# Designing a minibinder against a GLPGLI family protein

The target is a GLPGLI family protein from Chitinophagaceae, and its sequence here may be just one domain. The site consists of a helix rich in positive charges, a short loop and an adjoining strand.

Target sequence: MKPLFLFFFLITSFSLAAQQQYIGLTTGQVKRHMRSYIKFYKYTMFTMEEKKNEISYLLREDKVQHTDFKYEFDPKGKCIASGVYGNCLQCIERDLNLVLKKDRYGWVKINDSTWLSSYRRSLQMTMKKNVGEGFMYGLDIRKMIWSRTWYNDRIAGKI

The starting design is a 63-residue minibinder: MDRRRIFFRYSPNNTLEVQYTRYNDDGSPDPRRFSIPAPSDDPDEAIDLLLEFAERFERLFRR

A model of the two together, with the target as the first chain:
């Protein structure tokens, strides 16, 4: 007799721990995922800040190194942007590489810092520098509204 | 909707510390702090209690 439920449970938990992007999820769902993230990585010190259409989690790895996770929501309460910000370039590049390796969105690199998903997924990913608010680097994934013409031109390098 | 900020820490002195900040109309912070003895010597259990505490504070101060 196989413990099939235990196997499914482990797979689901593994996926949650690797996920930093919660686009399409509600505020409550994002909070639940971030609580799981904080628990999995055993953060004993963190700050949550909530504004009208934004939630952020400042997680401290030590006194020097900390990471900010920011999520933006549309008026219906659905997540439309996800960002991770820090001062460790290698850490942010690792996050980028994980997103590209587990590619379910059809990422196409269009310049040194920007990727577009497939047309129907409507996502833009941006590697940012000189972010501000005490952070040098960031990785931002956000929902876009584009036409087929604009998308094709952007992918082709015409704009 | 009010901007709010909640800080949590499991302290080396074996305490759970919470600071909840609301913001006045002029943008100045209005923080409230309290701490309790950590209810467990087990760090994994203390993290679970911290996260439950965080959830309860978010519900109480949602407005």
């Amino acid at each position: 007799m196989k413990p099939l439920f235990l196997f499914f449970f482990l797979i689901t938990s593994f996926s949650l721990a690797a996920q930093q992007q919660y686009i399409g999820l509600t505020t409550g769902q994002v909070k639940r995922h971030m609580r799981s993230y904080i628990k999995f990585y055993k953060y004993t010190m963190f700050t949550m800040e909530e504004k009208k259409n934004e939630i952020s989690y400042l997680l401290r790895e030590d006194k020097v190194q900390h990471t900010d996770f920011k999520y933006e929501f549309d008026p219906k309460g659905k997540c439309i942007a996800s960002g991770v910000y820090g001062n460790c370039l290698q850490c942010i590049e690792r996050d980028l590489n994980l997103v590209l390796k587990k590619d379910r969105y059809g990422w196409v690199k269009i310049n040194d810092s920007t990727w577009l998903s497939s047309y129907r997924r409507s996502l833009q990913m941006t590697m940012k520098k000189n972010v501000g608010e005490g952070f040098m680097y960031g990785l931002d994934i956000r929902k876009m509204i584009w036409s087929r013409t604009w998308y094709n031109d952007r992918i082709a390098g015409k704009i | 909707m009010d901007r709010r900020r909640i800080f949590f820490r499991y302290s080396p002195n074996n305490t759970l510390e919470v600071q909840y900040t609301r913001y006045n109309d002029d943008g100045s912070p209005d923080p409230r702090r309290f701490s309790i003895p950590a209810p467990s010597d087990d760090p994994d259990e203390a993290i679970d209690l911290l996260l439950e505490f965080a959830e309860r504070f978010e519900r109480l101060f949602r407005r």

No binder here has been made or tested, so every structure and outcome is a prediction.

The binder's first strand pairs with the target's strand through backbone hydrogen bonds, running from binder Arg4 opposite target Glu50 to binder Tyr10 opposite target Thr44. Its helix lies against the target's Lys31, Arg35, Ile38, Lys39 and Phe46. Each variant is built on, and compared with, the best design so far, called the parent. Swaps always name binder residues.

## The helix and its neighbouring strands

Is a variant with Phe8 to Tyr, Arg9 to Ala and Leu51 to Glu expected to keep, gain or lose binding? It is likely to lose a great deal, and it finds no reliable pose. In the parent, Leu51 rests against the target's Arg35, Ile38, Lys39 and Phe46, so a charge may be costly in this partly greasy spot. The strand swaps could also contribute, since Phe8 meets target Phe46 and Arg9 meets target Met45.

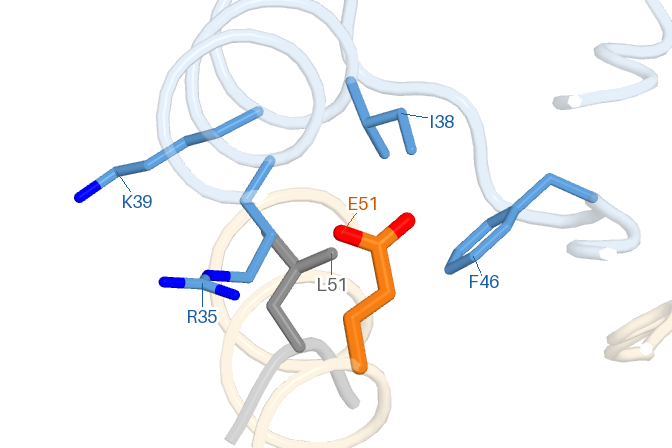
Leu51 to Glu, overlaid on the parent's pose by target Arg35, Ile38, Lys39 and Phe46, with the old side chain gray, the new one orange and the target's residues blue. Throughout, dashed lines are the polar contacts of just the one model drawn; the text goes by what most predictions agree on, which may be fewer bonds.

Do Phe8 to Met, Asp44 to Ser and Asp48 to Glu do anything to binding? Yes, they are predicted to strengthen it, and this variant becomes the parent. Met8 keeps the backbone bond and packing with target Phe46. Ser44 trades a salt bridge to target Lys42 for contact with target Lys39. The longer Glu48 keeps its salt bridge to that lysine and also reaches target Arg35. Flexible methionine or the extra reach may help, but the credit is shared.

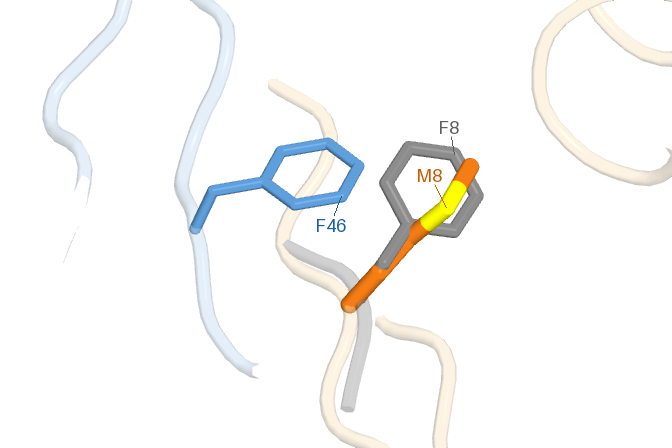
Phe8 to Met beside target Phe46.

Would Tyr23 to Ala with Glu52 to Gln give a better binder? No, a far worse one is predicted, with no dependable pose. Tyr23, on the second strand, only grazes target Glu49, while Glu52 leans on target Arg35. These modest contacts do not explain the loss. Removing the tyrosine ring might unsettle the binder's own fold.

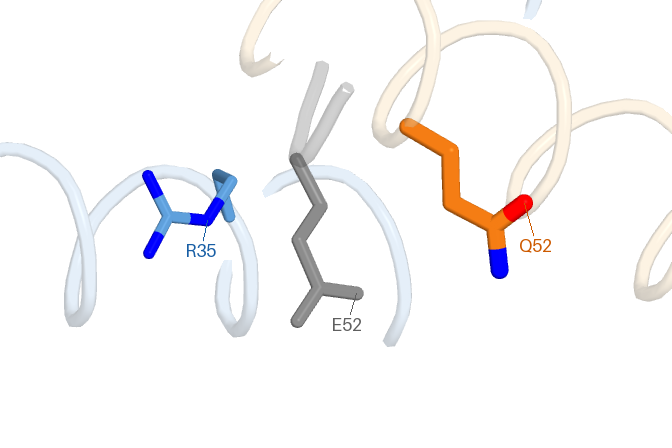
Glu52 to Gln near target Arg35.

Is a variant with Arg5 to Asp, Ser44 to Gln and Glu48 to Tyr tighter or looser than the parent? It is modelled as much looser, and its placement is uncertain. Tyr48 cannot form the salt bridge to target Lys39, which Ser44 also touches in the parent. Arg5 lies against target Thr47 and Glu49, where an aspartate may be repelled.

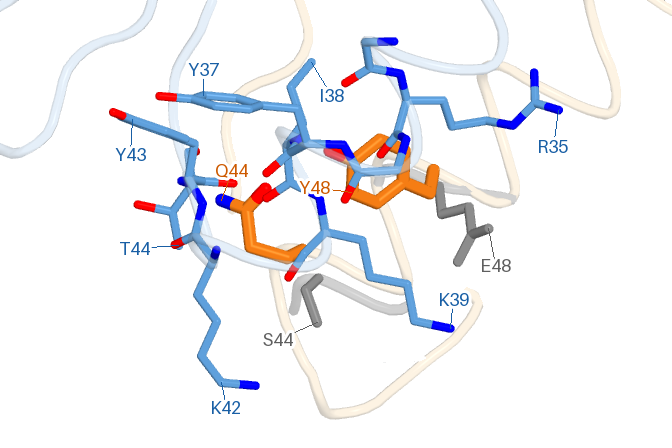
Ser44 to Gln and Glu48 to Tyr, overlaid on the parent's pose near target Arg35, Lys39 and Lys42.

## The paired strand and its surroundings

Does a variant with Ile6 to Met and Ile47 to Leu outperform the parent? No, it is predicted to fall far short, without settling into a clear pose. Ile6 bonds to the backbone of target Met48 and packs against it, while Ile47 sits on target Thr44 and Phe46. Both swaps stay hydrophobic, so shape may matter. Isoleucine branches next to the backbone, which favors strands and could be useful at position 6.

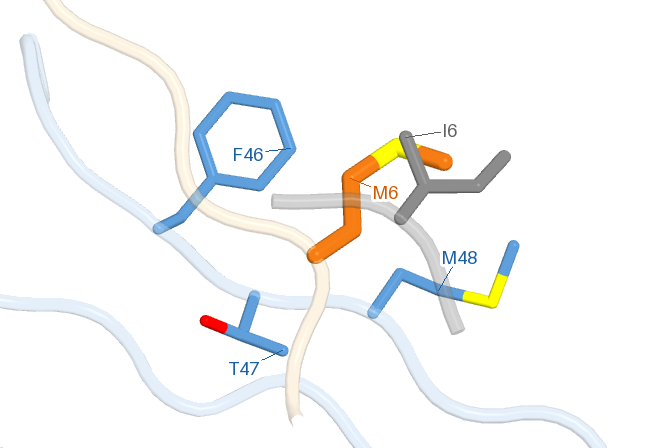
Ile6 to Met, overlaid on the parent's pose beside target Phe46, Thr47 and Met48.

Will Arg4 to Ala, Phe7 to Met and Met8 to Phe let the binder engage more strongly? No, the computed binding is much weaker. Ala4 keeps the backbone bond to target Glu50 but loses the salt bridge. Met7 gives up the phenylalanine's packing on target Met45 and merely brushes target Phe46 and Thr47. The restored Phe8 makes the same contacts as methionine, although it could still share the blame.

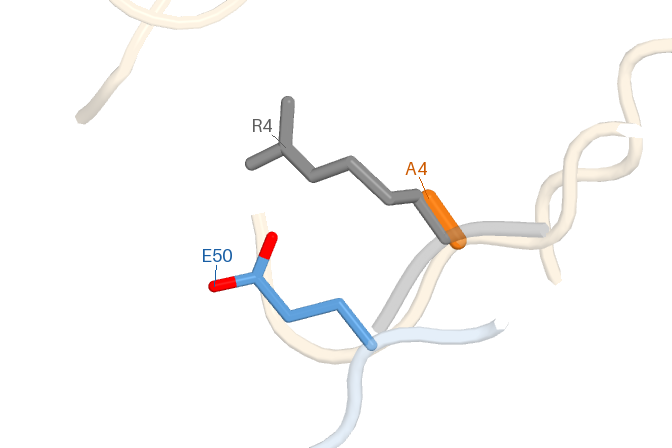
Arg4 to Ala beside target Glu50.

With Asn13 to Asp and Glu52 to Arg, should we expect binding to hold, rise or fall? It is likely to rise, and both swaps pass into the new parent. Position 13, in a loop, makes no lasting target contact either way. Arg52 packs against target Arg35 as the glutamate did, now placing like charges together. The contacts do not account for the gain.

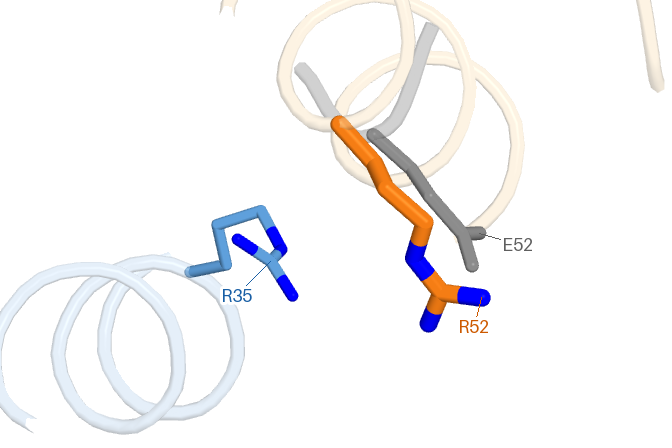
Glu52 to Arg beside target Arg35.

Do Met8 to Lys, Tyr10 to Ser and Leu51 to Asp affect binding? Yes, they are predicted to weaken it sharply, leaving no trustworthy pose. Met8 and Leu51 both touch target Phe46, and charged replacements probably suit that ring poorly, echoing the earlier Glu51 variant. Serine also has little to offer where Tyr10 covers target Thr44.

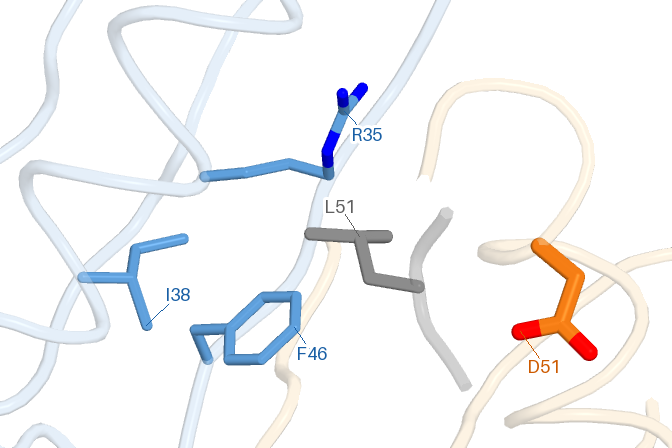
Leu51 to Asp, overlaid on the parent's pose by target Arg35, Ile38 and Phe46.

## Along the binder's helix

Would Arg9 to Glu, Ser44 to Pro and Glu55 to Asp make a better binder? No, the prediction is a worse one. Glu9 still touches target Met45, and Pro44 still touches target Lys39. The shorter Asp55 stops packing on target Arg35, though it keeps that salt bridge and adds one to target Lys31. An extra charge pair evidently does not guarantee a predicted gain.

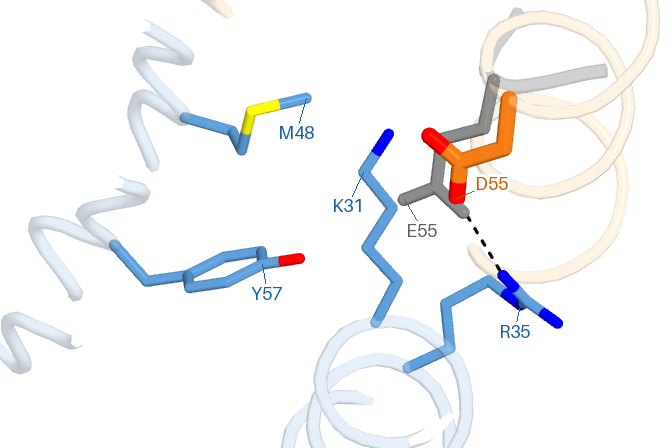
Glu55 to Asp among target Lys31, Arg35, Met48 and Tyr57.

Do Ile6 to Trp, Glu45 to Asp and Ile47 to Tyr tighten or loosen the parent's hold? They are expected to loosen it greatly, and no convincing pose emerges. Glu45 scarcely reaches target Lys39, so the isoleucines are likelier suspects. Large rings may crowd their places by target Met48 and Phe46, though the earlier Met6 and Leu47 variant suggests bulk is not the whole story.

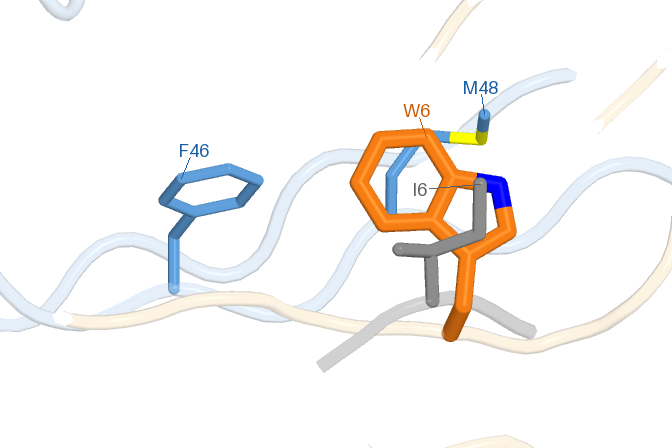
Ile6 to Trp, overlaid on the parent's pose beside target Phe46 and Met48.

Is it fair to say that Ile47 to His, Arg52 to Val and Glu55 to Gln improve on the parent? No, the variant is predicted to underperform badly, with its pose unresolved. His47 brings a polar ring to the spot by target Thr44 and Phe46. Val52 shortens a side chain that rests on target Arg35, and Gln55 removes the charge paired with that arginine. Any of these could matter.

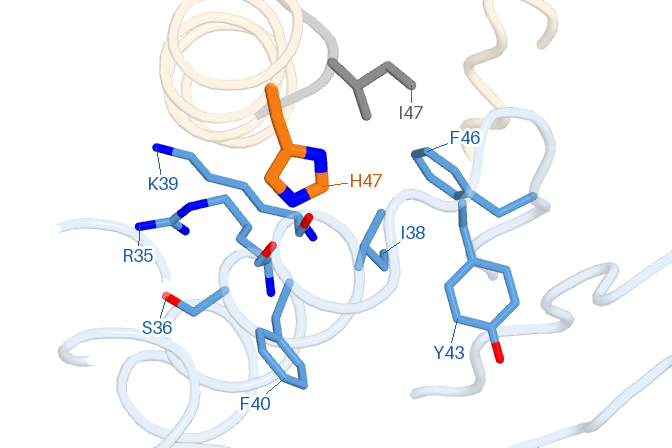
Ile47 to His, overlaid on the parent's pose near target Ile38, Lys39, Tyr43 and Phe46.

Will Arg4 to Leu, Leu51 to Met and Phe57 to Ile make the binder engage more strongly? Yes, according to the prediction, and this becomes the parent. Met51 keeps contact with target Arg35 and Phe46 and also reaches target Ile38, perhaps filling the space better. Leu4 retains the backbone bond to target Glu50, shedding both that salt bridge and a close approach to positive target Lys31. Position 57 stays off the interface. Nearby, Leu50 regains target Phe46, while Ile47 shifts to target Lys39 and Lys42. No single swap can claim the gain.

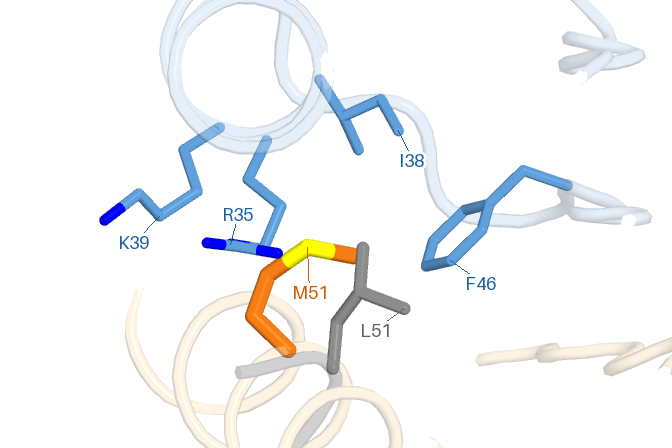
Leu51 to Met among target Arg35, Ile38, Lys39 and Phe46.

Should Leu4 to Arg, Glu55 to Asp and Arg59 to Ala keep, gain or lose binding? They are likely to lose some. Arg4 recovers the salt bridge to target Glu50 but again approaches target Lys31. Asp55 pairs with target Arg35 without packing on it, and position 59 has no steady target contact. Tyr10 and Ile47 also lose packing, which suggests a subtly different fit.

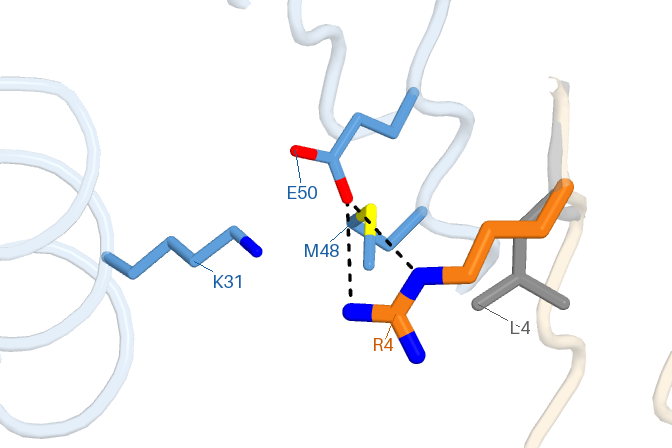
Leu4 to Arg near target Lys31, Met48 and Glu50.

Do Phe53 to Ala, Glu55 to Asp and Arg59 to Ala change binding? Yes, the modelled binding weakens. Asp55 again loses packing on target Arg35, Glu58 loses its salt bridge to that residue, and Ala54 leaves target Met48. Neither 53 nor 59 steadily touches the target, but Phe53 might support the helix from within.

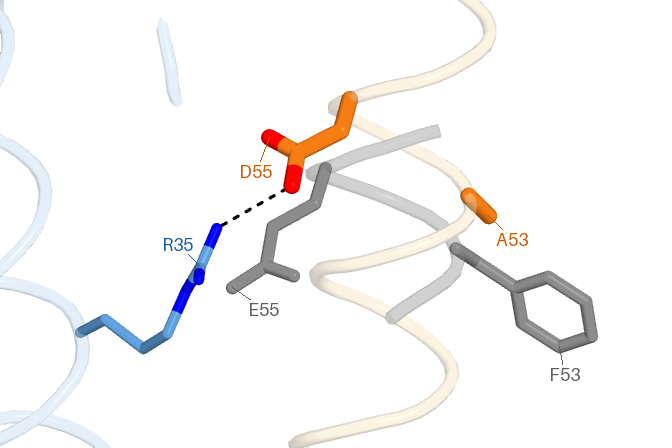
Glu55 to Asp and Phe53 to Ala, shown with target Arg35.

## Where strand and helix meet the target's strand

Would Phe7 to Ile with Leu50 to Phe yield a better binder? No, a much worse one is expected. Ile7 touches target Thr47 instead of Met45, losing the same contact that Met7 lost. Phe50, despite its size, fails to keep leucine's contact with target Phe46, and Ala54 leaves target Met48. The larger ring may disturb how the helix sits.

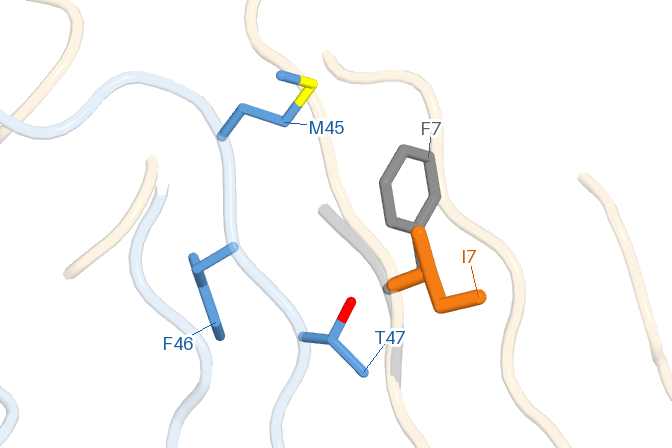
Phe7 to Ile beside target Met45, Phe46 and Thr47.

Is a variant with Leu4 to Arg, Glu55 to Asp and Phe61 to Leu tighter or looser? It is computed to be looser. Arg4 brings back its mix of attraction to target Glu50 and repulsion from target Lys31. This time Asp55 loses steady contact altogether, while position 61 has none before or after. Aspartate may be too short to rest against target Arg35, though it always comes with other swaps.

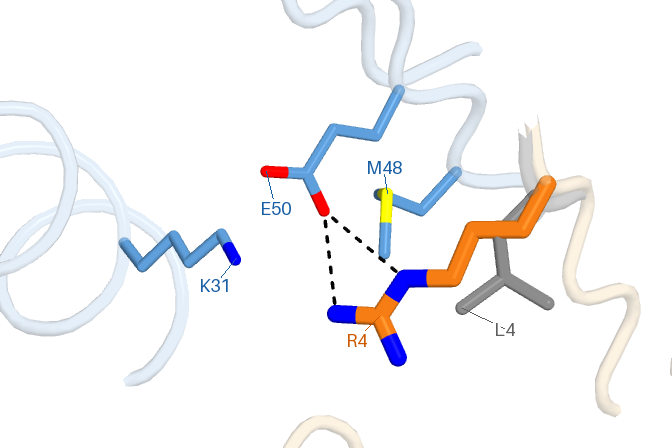
Leu4 to Arg with target Lys31, Met48 and Glu50.

Does a variant with Tyr10 to Phe, Leu50 to Phe and Arg62 to Ala beat the parent? No, its predicted binding is far poorer. Phe10 keeps the backbone bond to target Thr44 but loses the packing. Phe50 again misses target Phe46. Ala62 escapes the like charge of target Lys31 but forfeits a salt bridge to target Glu50.

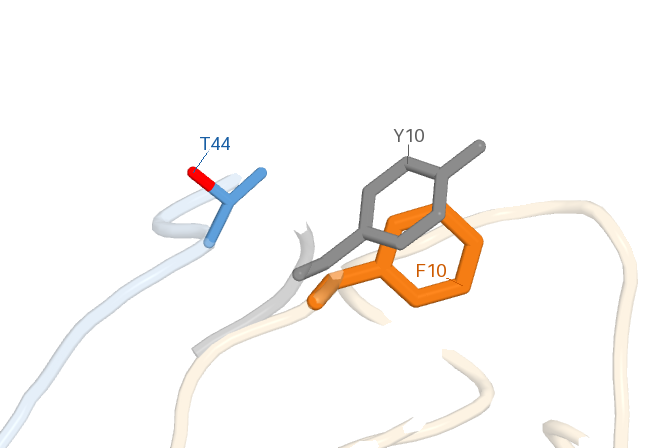
Tyr10 to Phe beside target Thr44.

## What this target wants

The best design carries Arg4 to Leu, Phe8 to Met, Asn13 to Asp, Asp44 to Ser, Asp48 to Glu, Leu51 to Met, Glu52 to Arg and Phe57 to Ile. It is predicted to bind far better than the start, with a confidently modelled interface.

Its sequence is: MDRLRIFMRYSPDNTLEVQYTRYNDDGSPDPRRFSIPAPSDDPSEAIELLMRFAERIERLFRR

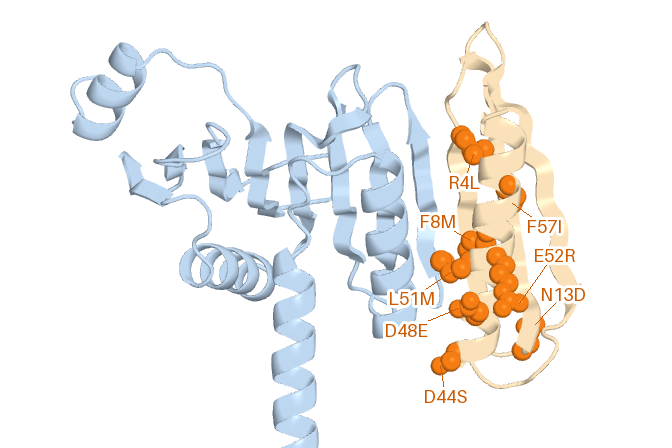
The whole final complex, with the target pale blue, the binder pale orange and side chains that differ from the start as orange spheres.

Because the swaps come in groups, preferences at single positions remain inferences. The predictions favor a binder strand whose positions 4, 6, 8 and 10 hydrogen-bond to the backbone of target Glu50, Met48, Phe46 and Thr44. On that strand they favor leucine at 4, branched isoleucine at 6, phenylalanine at 7 against target Met45, flexible methionine at 8 and tyrosine at 10.

On the binder's helix, they favor nonaromatic hydrophobic side chains: Ile47 by the target's loop, Leu50 on target Phe46, and Met51 reaching target Ile38 and Phe46. Around these, binder Glu48 pairs with target Lys39, and binder Glu55 and Glu58 pair with target Arg35.

The predictions argue against charges at binder positions 8 and 51, rings at 6, 47 and 50, replacing Phe7, and shortening Glu55. They also warn against trading close packing for an extra salt bridge.